The target is the cell division ATP-binding protein FtsE.

Target sequence: MAKIVDLVNVKKSYGDTPVLTSINFSIEKGQLVVLLGPSGSGKTTLLNIIAGIDNADNGEVRISNNELTQMNDLELTEYRRDTVGYVFQFYNLLPNLTVLENAALGLELKGEKIDHAKVILEKIGLGDKSERFPAQLSGGEQQRVAIARAMAKNPMLIVADEPTGNLDKNNSESVRKLFKNISKEATIIIATHDNDYLEIADKAYELDEGKLEEIK

Starting binder sequence: MSEEEKKEEELERLRNEVEDLYYEMNYDFQEMWQEWQKEEEEEEEEDDDDDDDEDEEEEELIEELREKIIEYEKSSSEVLQELLKELRKF

Computed backbone of the complex, before any changes:
Amino acid sequence: MAKIVDLVNVKKSYGDTPVLTSINFSIEKGQLVVLLGPSGSGKTTLLNIIAGIDNADNGEVRISNNELTQMNDLELTEYRRDTVGYVFQFYNLLPNLTVLENAALGLELKGEKIDHAKVILEKIGLGDKSERFPAQLSGGEQQRVAIARAMAKNPMLIVADEPTGNLDKNNSESVRKLFKNISKEATIIIATHDNDYLEIADKAYELDEGKLEEIK
Amino acid sequence: MSEEEKKEEELERLRNEVEDLYYEMNYDFQEMWQEWQKEEEEEEEEDDDDDDDEDEEEEELIEELREKIIEYEKSSSEVLQELLKELRKF
Repeated sequence: MAKIVDLVNVKKSYGDTPVLTSINFSIEKGQLVVLLGPSGSGKTTLLNIIAGIDNADNGEVRISNNELTQMNDLELTEYRRDTVGYVFQFYNLLPNLTVLENAALGLELKGEKIDHAKVILEKIGLGDKSERFPAQLSGGEQQRVAIARAMAKNPMLIVADEPTGNLDKNNSESVRKLFKNISKEATIIIATHDNDYLEIADKAYELDEGKLEEIK
Repeated sequence: MSEEEKKEEELERLRNEVEDLYYEMNYDFQEMWQEWQKEEEEEEEEDDDDDDDEDEEEEELIEELREKIIEYEKSSSEVLQELLKELRKF
């Protein structure tokens, strides 16, 4: 099976502060992979390198048929647009757009029809709230919209950064179950400090002092 | 190249520019939230002692930082939302 994510000796520092020292890491298509570690361990940095938002200082970053370290700015824009769906901890919904408009954002920016966003919103139980705005939603509902936004463009990879870190226990469990269902049709990497994610992970790693150790 | 093809290429270019702006804003938001969470977690680890007065002041400062991040997100998002509305007119 071809790897969809393949990192070889990836390094990243910010000024004099090393964050990733030697990352070797892979994800096979259809896997749900969890990165565990405390805040500040470099999880977000690693996710952003994979998502094409931040650049590795060294190493190889291969995502599907893309070598990100060799891409120019336009190529990275197209990579983010076409390949990656990103789920942020604090939702990052645009407050003056409706639920449907937020969920369809990736489709709209690809110039595609928004029908798939409607289908996904129905699937996750928010079809009846399509015309509402983010301020009218609970945090758990807002995160479900953000997950729908990531899914709607059919990305090759969904990247989620602390997706339940701002949610209570019941909403966190509900969102974890949603990710497990999505993983039947998608490849997912989740960075979190919540050990309950081990229950849904196909593989898990701990990120500590800039290095990964496989723990599942 | 037809006039319709030229229009579609221009729309794609504009959509790509909005995509980049969206990710740049989110990268800034992530940095701000990471700093907030680091400060909150460091304060919690240091809260094992008996001095409750310091705890209240630090909690107020951490909450003020959270509120500033939310305000920044709101104003930045308004610009992006106006750009999206303009794109939809095409």

Every structure and binding outcome here comes from computation, and none from measurement.

## Round 1: R15M/Q37M

With R15M/Q37M, predicted affinity falls far below that of the starting design, our first reference. Both positions lie on binder helix 1, where R15 rests against target L109 and G111, and Q37 only grazes target Q89 and F90. The mutant cannot be placed reliably on FtsE, so there are no new contacts to read, and this round alone cannot apportion the blame.

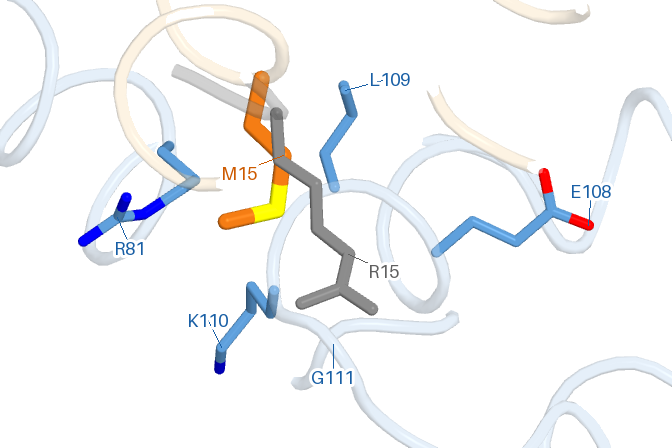
R15M near target R81, E108, L109 and G111, with the old side chain gray, the new one orange and target residues blue. Throughout, dashed lines are the polar contacts of just the one model drawn; only those that persist from model to model count as bonds in the text.

## Round 2: R88W

Modelling R88W gives essentially unaltered binding. On binder helix 2, R88 forms salt bridges with target E101 and E108. Tryptophan gives up the charge pairing but lies against both glutamates and target L97, so added surface contact may offset the loss. The reference keeps R88.

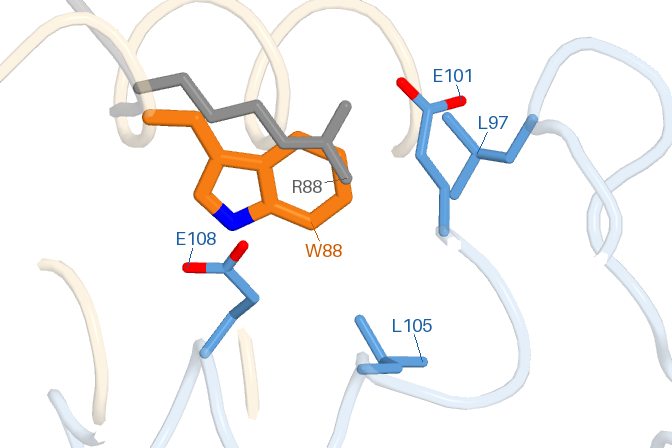
R88W with target L97, E101, L105 and E108.

## Round 3: I70V

The I70V variant is expected to bind on par with the reference. Neither side chain at this helix 2 position makes lasting contact with FtsE, which probably explains why removing a methyl group matters so little. The mutation is not kept.

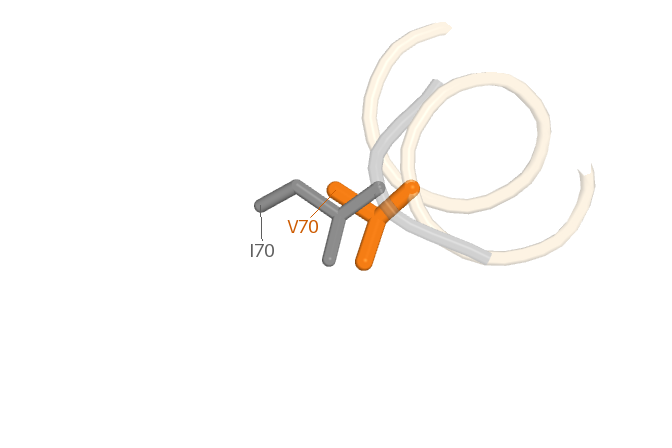
I70V, with no target residue near enough to be drawn.

## Round 4: R15M

For R15M alone, predicted affinity is sharply down. No dependable binding pose emerges, so this mutation can do serious harm without Q37M. Methionine could in principle cover target L109 as the arginine stem does, which suggests that arginine's charge or reach matters too, although its contacts show no salt bridge. R15 stays.

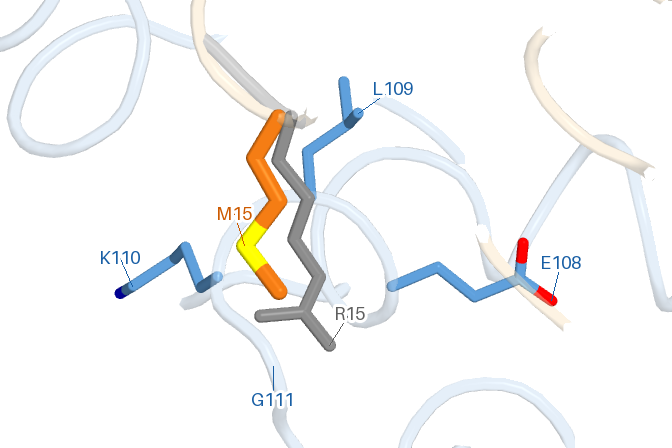
R15M beside target E108, L109, K110 and G111.

## Round 5: Q30H/S77A

The calculation for Q30H/S77A indicates impaired binding. In the reference, Q30 on helix 1 touches target T44 and hydrogen-bonds to target N48 and Y86, while S77 on helix 2 sits against target P95. The mutant's placement is uncertain. A rigid histidine ring may fail to reproduce the amide's hydrogen bonds, but the two effects cannot be separated, and both mutations are dropped.

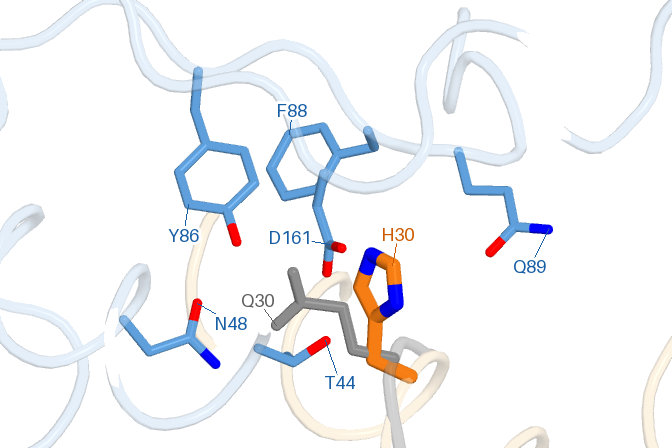
Q30H among target T44, N48, Y86, F88 and D161.

## Round 6: E12Y

E12Y is predicted to bind about as well as the reference. Early in binder helix 1, E12 pairs with target R81 but also sits near the like charge of target E78. Tyrosine replaces both interactions with a hydrogen bond to E78. Losing an attraction along with a repulsion plausibly makes an even trade, and E12 remains.

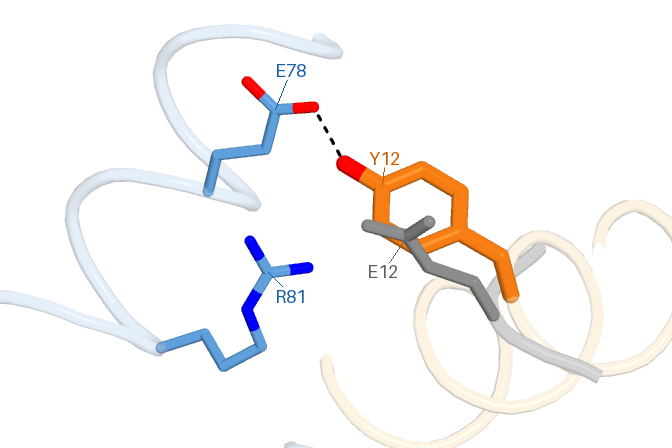
E12Y with target E78 and R81.

## Round 7: Y22M

Computed affinity goes down with Y22M. Binder Y22, on helix 1, leans on target L105 and hydrogen-bonds to target R149. Methionine is hydrophobic but has neither ring nor hydroxyl, and the variant finds no convincing pose. Greasy bulk alone seems insufficient here, and the reference stands.

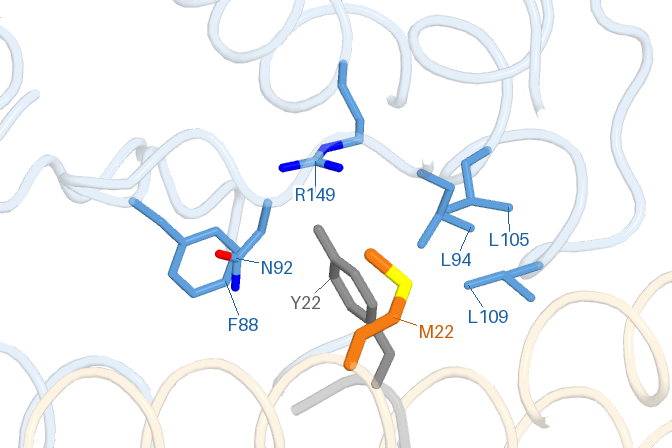
Y22M near target F88, L94, L105 and R149.

## Round 8: N16D

The model returns impaired binding for N16D. On binder helix 1, N16 touches target T77 and hydrogen-bonds to target R81. Aspartate keeps the first contact and turns the second into a salt bridge. Elsewhere, binder F29 meets target F90, and binder E12 no longer sits close to target E78. All this looks favorable, so the contacts do not explain the result. N16 is retained.

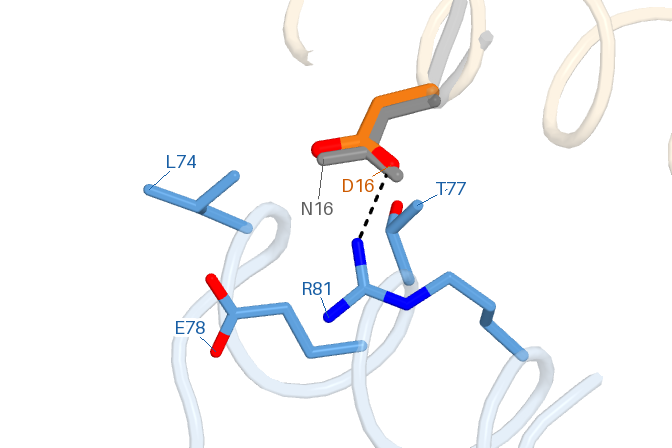
N16D with target L74, T77, E78 and R81.

## Round 9: Y23I/L84A

The Y23I/L84A variant is expected to bind far more weakly than the reference. Binder Y23 on helix 1 lies against target I53 and R80, and binder L84 on helix 2 meets target L105. Shrinking both may loosen the two helices at once, but there is no trustworthy pose to confirm this or single out either mutation. Neither is kept.

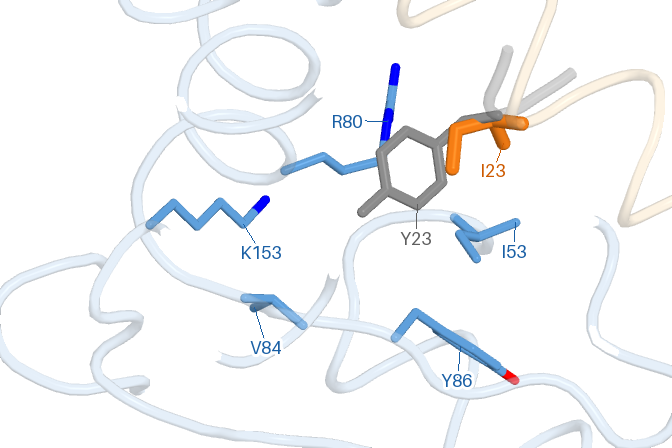
Y23I near target I53, R80 and Y86.

## Round 10: N16Q/Q81G

With N16Q/Q81G, predicted affinity drops steeply, and the binder's position becomes unclear. N16Q lengthens the side chain that bonds to target R81. Q81G removes a helix 2 side chain that contacts target L94, N96 and L97 and hydrogen-bonds to the backbone of the last two. Glycine also tends to destabilize helices. Either mutation could be responsible, and both are discarded.

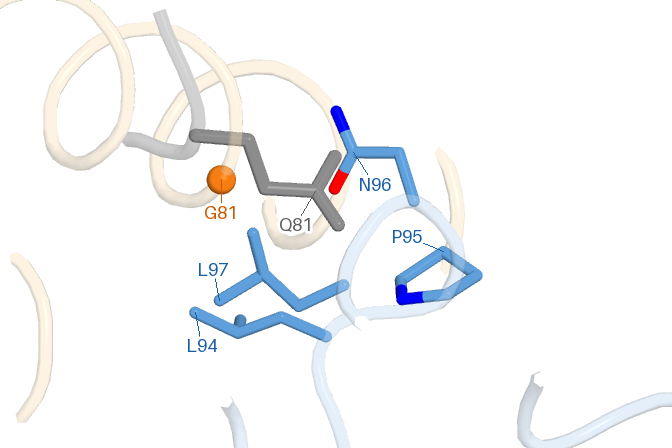
Q81G beside target L94, P95, N96 and L97.

## Round 11: Y23R/R88K

Modelling Y23R/R88K points to severely impaired binding, with no well-defined complex. Y23R puts a positive charge where tyrosine touched target R80, which could cause repulsion. R88K preserves the charge facing target E101 and E108 but changes its reach. Their contributions remain entangled, and the starting design is still the reference.

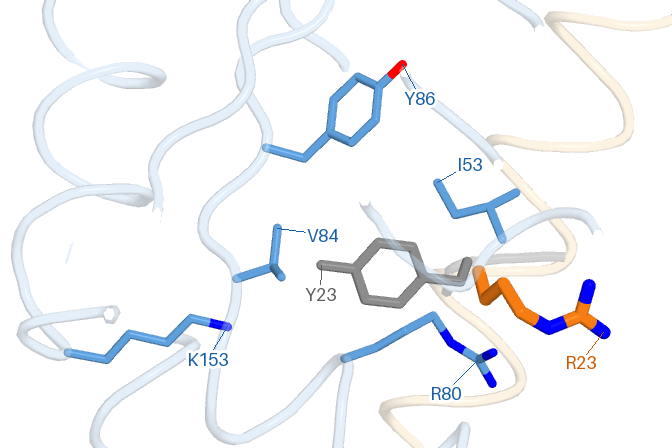
Y23R near target I53, R80, Y86 and K153.

## Round 12: Q34K/E67P

The Q34K/E67P variant is predicted to bind more strongly and becomes the reference. On helix 1, Q34 had a hydrogen bond to target T44, whereas K34 has no consistent partner in this structure. Position 67, on helix 2, has none before or after, and proline usually disturbs a helix.

Elsewhere, binder E19 gains a hydrogen bond to the backbone of target R81, and binder Y22 and Y23 reach target F88 and Y86, respectively. Binder R15, S77 and Q81 lose their respective packing against target G111, P95 and L97. The binder may be settling differently, but the local contacts do not explain the gain, and neither mutation can claim it alone.

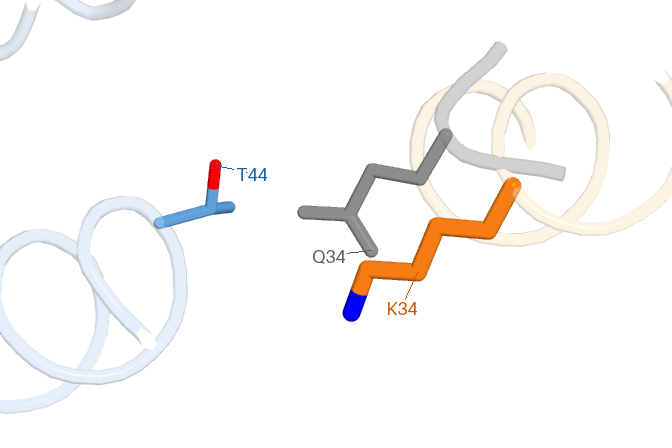
Q34K with target T44.

## Round 13: E19T

Computed affinity rises with E19T, which is carried forward. On binder helix 1, E19 touched target T77, R81 and L109 and bonded to the R81 backbone. Threonine keeps only the packing against T77 and R81, while binder R15 regains target G111. A compact, neutral side chain may be easier to bury here than a carboxylate, even at the cost of a hydrogen bond.

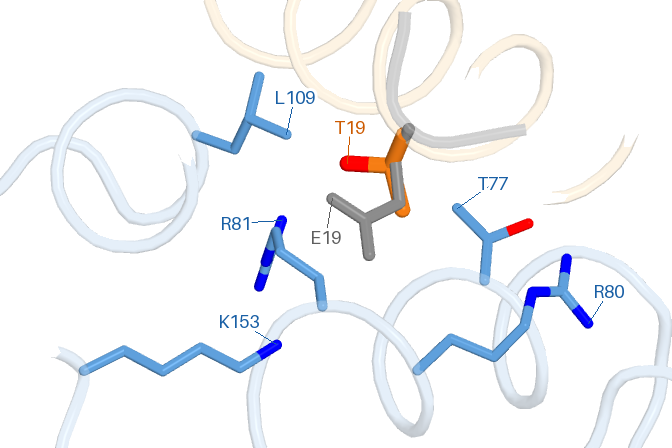
E19T among target T77, R80, R81 and L109.

## Round 14: Y23S

The model reports improved binding for Y23S, making this variant the reference. The tyrosine had spanned target I53, R80, Y86 and F88. Serine touches only R80 but adds a hydrogen bond to it, and the pose shifts. Binder N26 gains a backbone hydrogen bond with target N92, binder F29 moves from target F90 to N92, and binder Q30 moves its packing from target T44 to F88, which binder Y22 leaves.

A small polar residue may let helix 1 sit more comfortably. Isoleucine and arginine were tried here only with second mutations and on an earlier reference, so they are not clean comparisons.

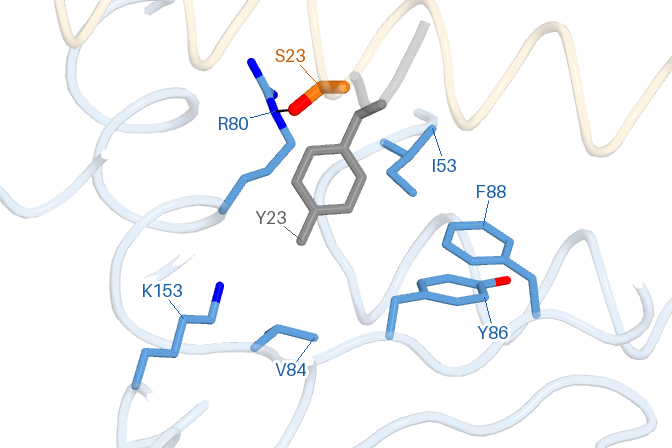
Y23S with target I53, R80, Y86 and F88.

## Round 15: Y22F

The Y22F variant is expected to bind far more weakly than the reference and is not kept. Phenylalanine contacts target F88, L105 and R149 but cannot make tyrosine's hydrogen bond to R149. Binder S23 loses its packing against target R80, binder N26 swaps its backbone bond with target N92 for packing, and binder F29 returns from N92 to target F90. Since methionine also fared poorly, the hydroxyl is probably what both replacements lack.

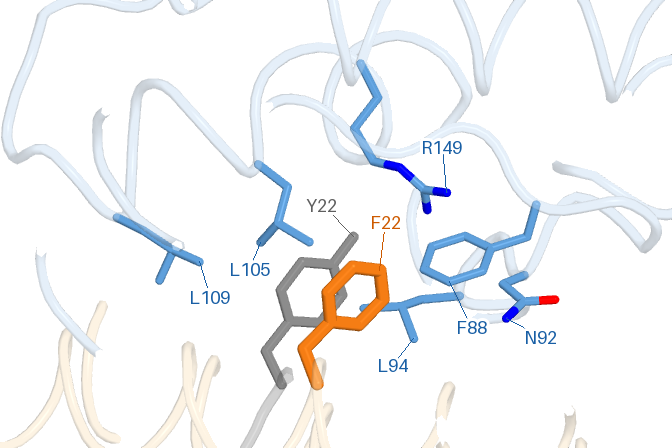
Y22F near target F88, N92, L105 and R149.

## The resulting design

The best design carries E19T/Y23S/Q34K/E67P. It is predicted to bind far better than the start, with a confidently modelled interface.

Final sequence: MSEEEKKEEELERLRNEVTDLYSEMNYDFQEMWKEWQKEEEEEEEEDDDDDDDEDEEEEELIEELRPKIIEYEKSSSEVLQELLKELRKF

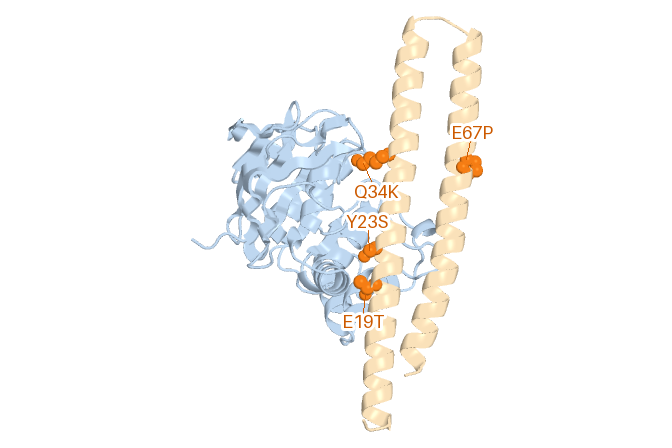
The whole final complex, with the target pale blue, the binder pale orange and side chains that differ from the start as orange spheres.

## What FtsE wants from a binder

The predictions favor an interface carried mainly by binder helix 1. Single mutations support arginine at 15 against target L109 and G111, asparagine over aspartate at 16, and tyrosine at 22 to bond with target R149. They also favor small, neutral, polar residues at 19 and 23, facing target T77, R80 and R81, alongside binder D20, which pairs with R80.

Farther along, binder N26 bonds to target N92, binder Q30 bonds to target N48, Y86 and D161, and binder W33 and W36 cover target F90. In the final model, binder K34 also reaches target Q89 and D161. On helix 2, L80 and L84 supply hydrophobic contact with target L94 and L105, and the binder's Q81 amide holds the target loop at N96. None of these was tested alone.

The substitutions tried singly at binder positions 12, 70 and 88 make little predicted difference. The predictions argue against methionine at 15, losing the hydroxyl at 22, and assuming that an extra salt bridge or a larger contact surface must help.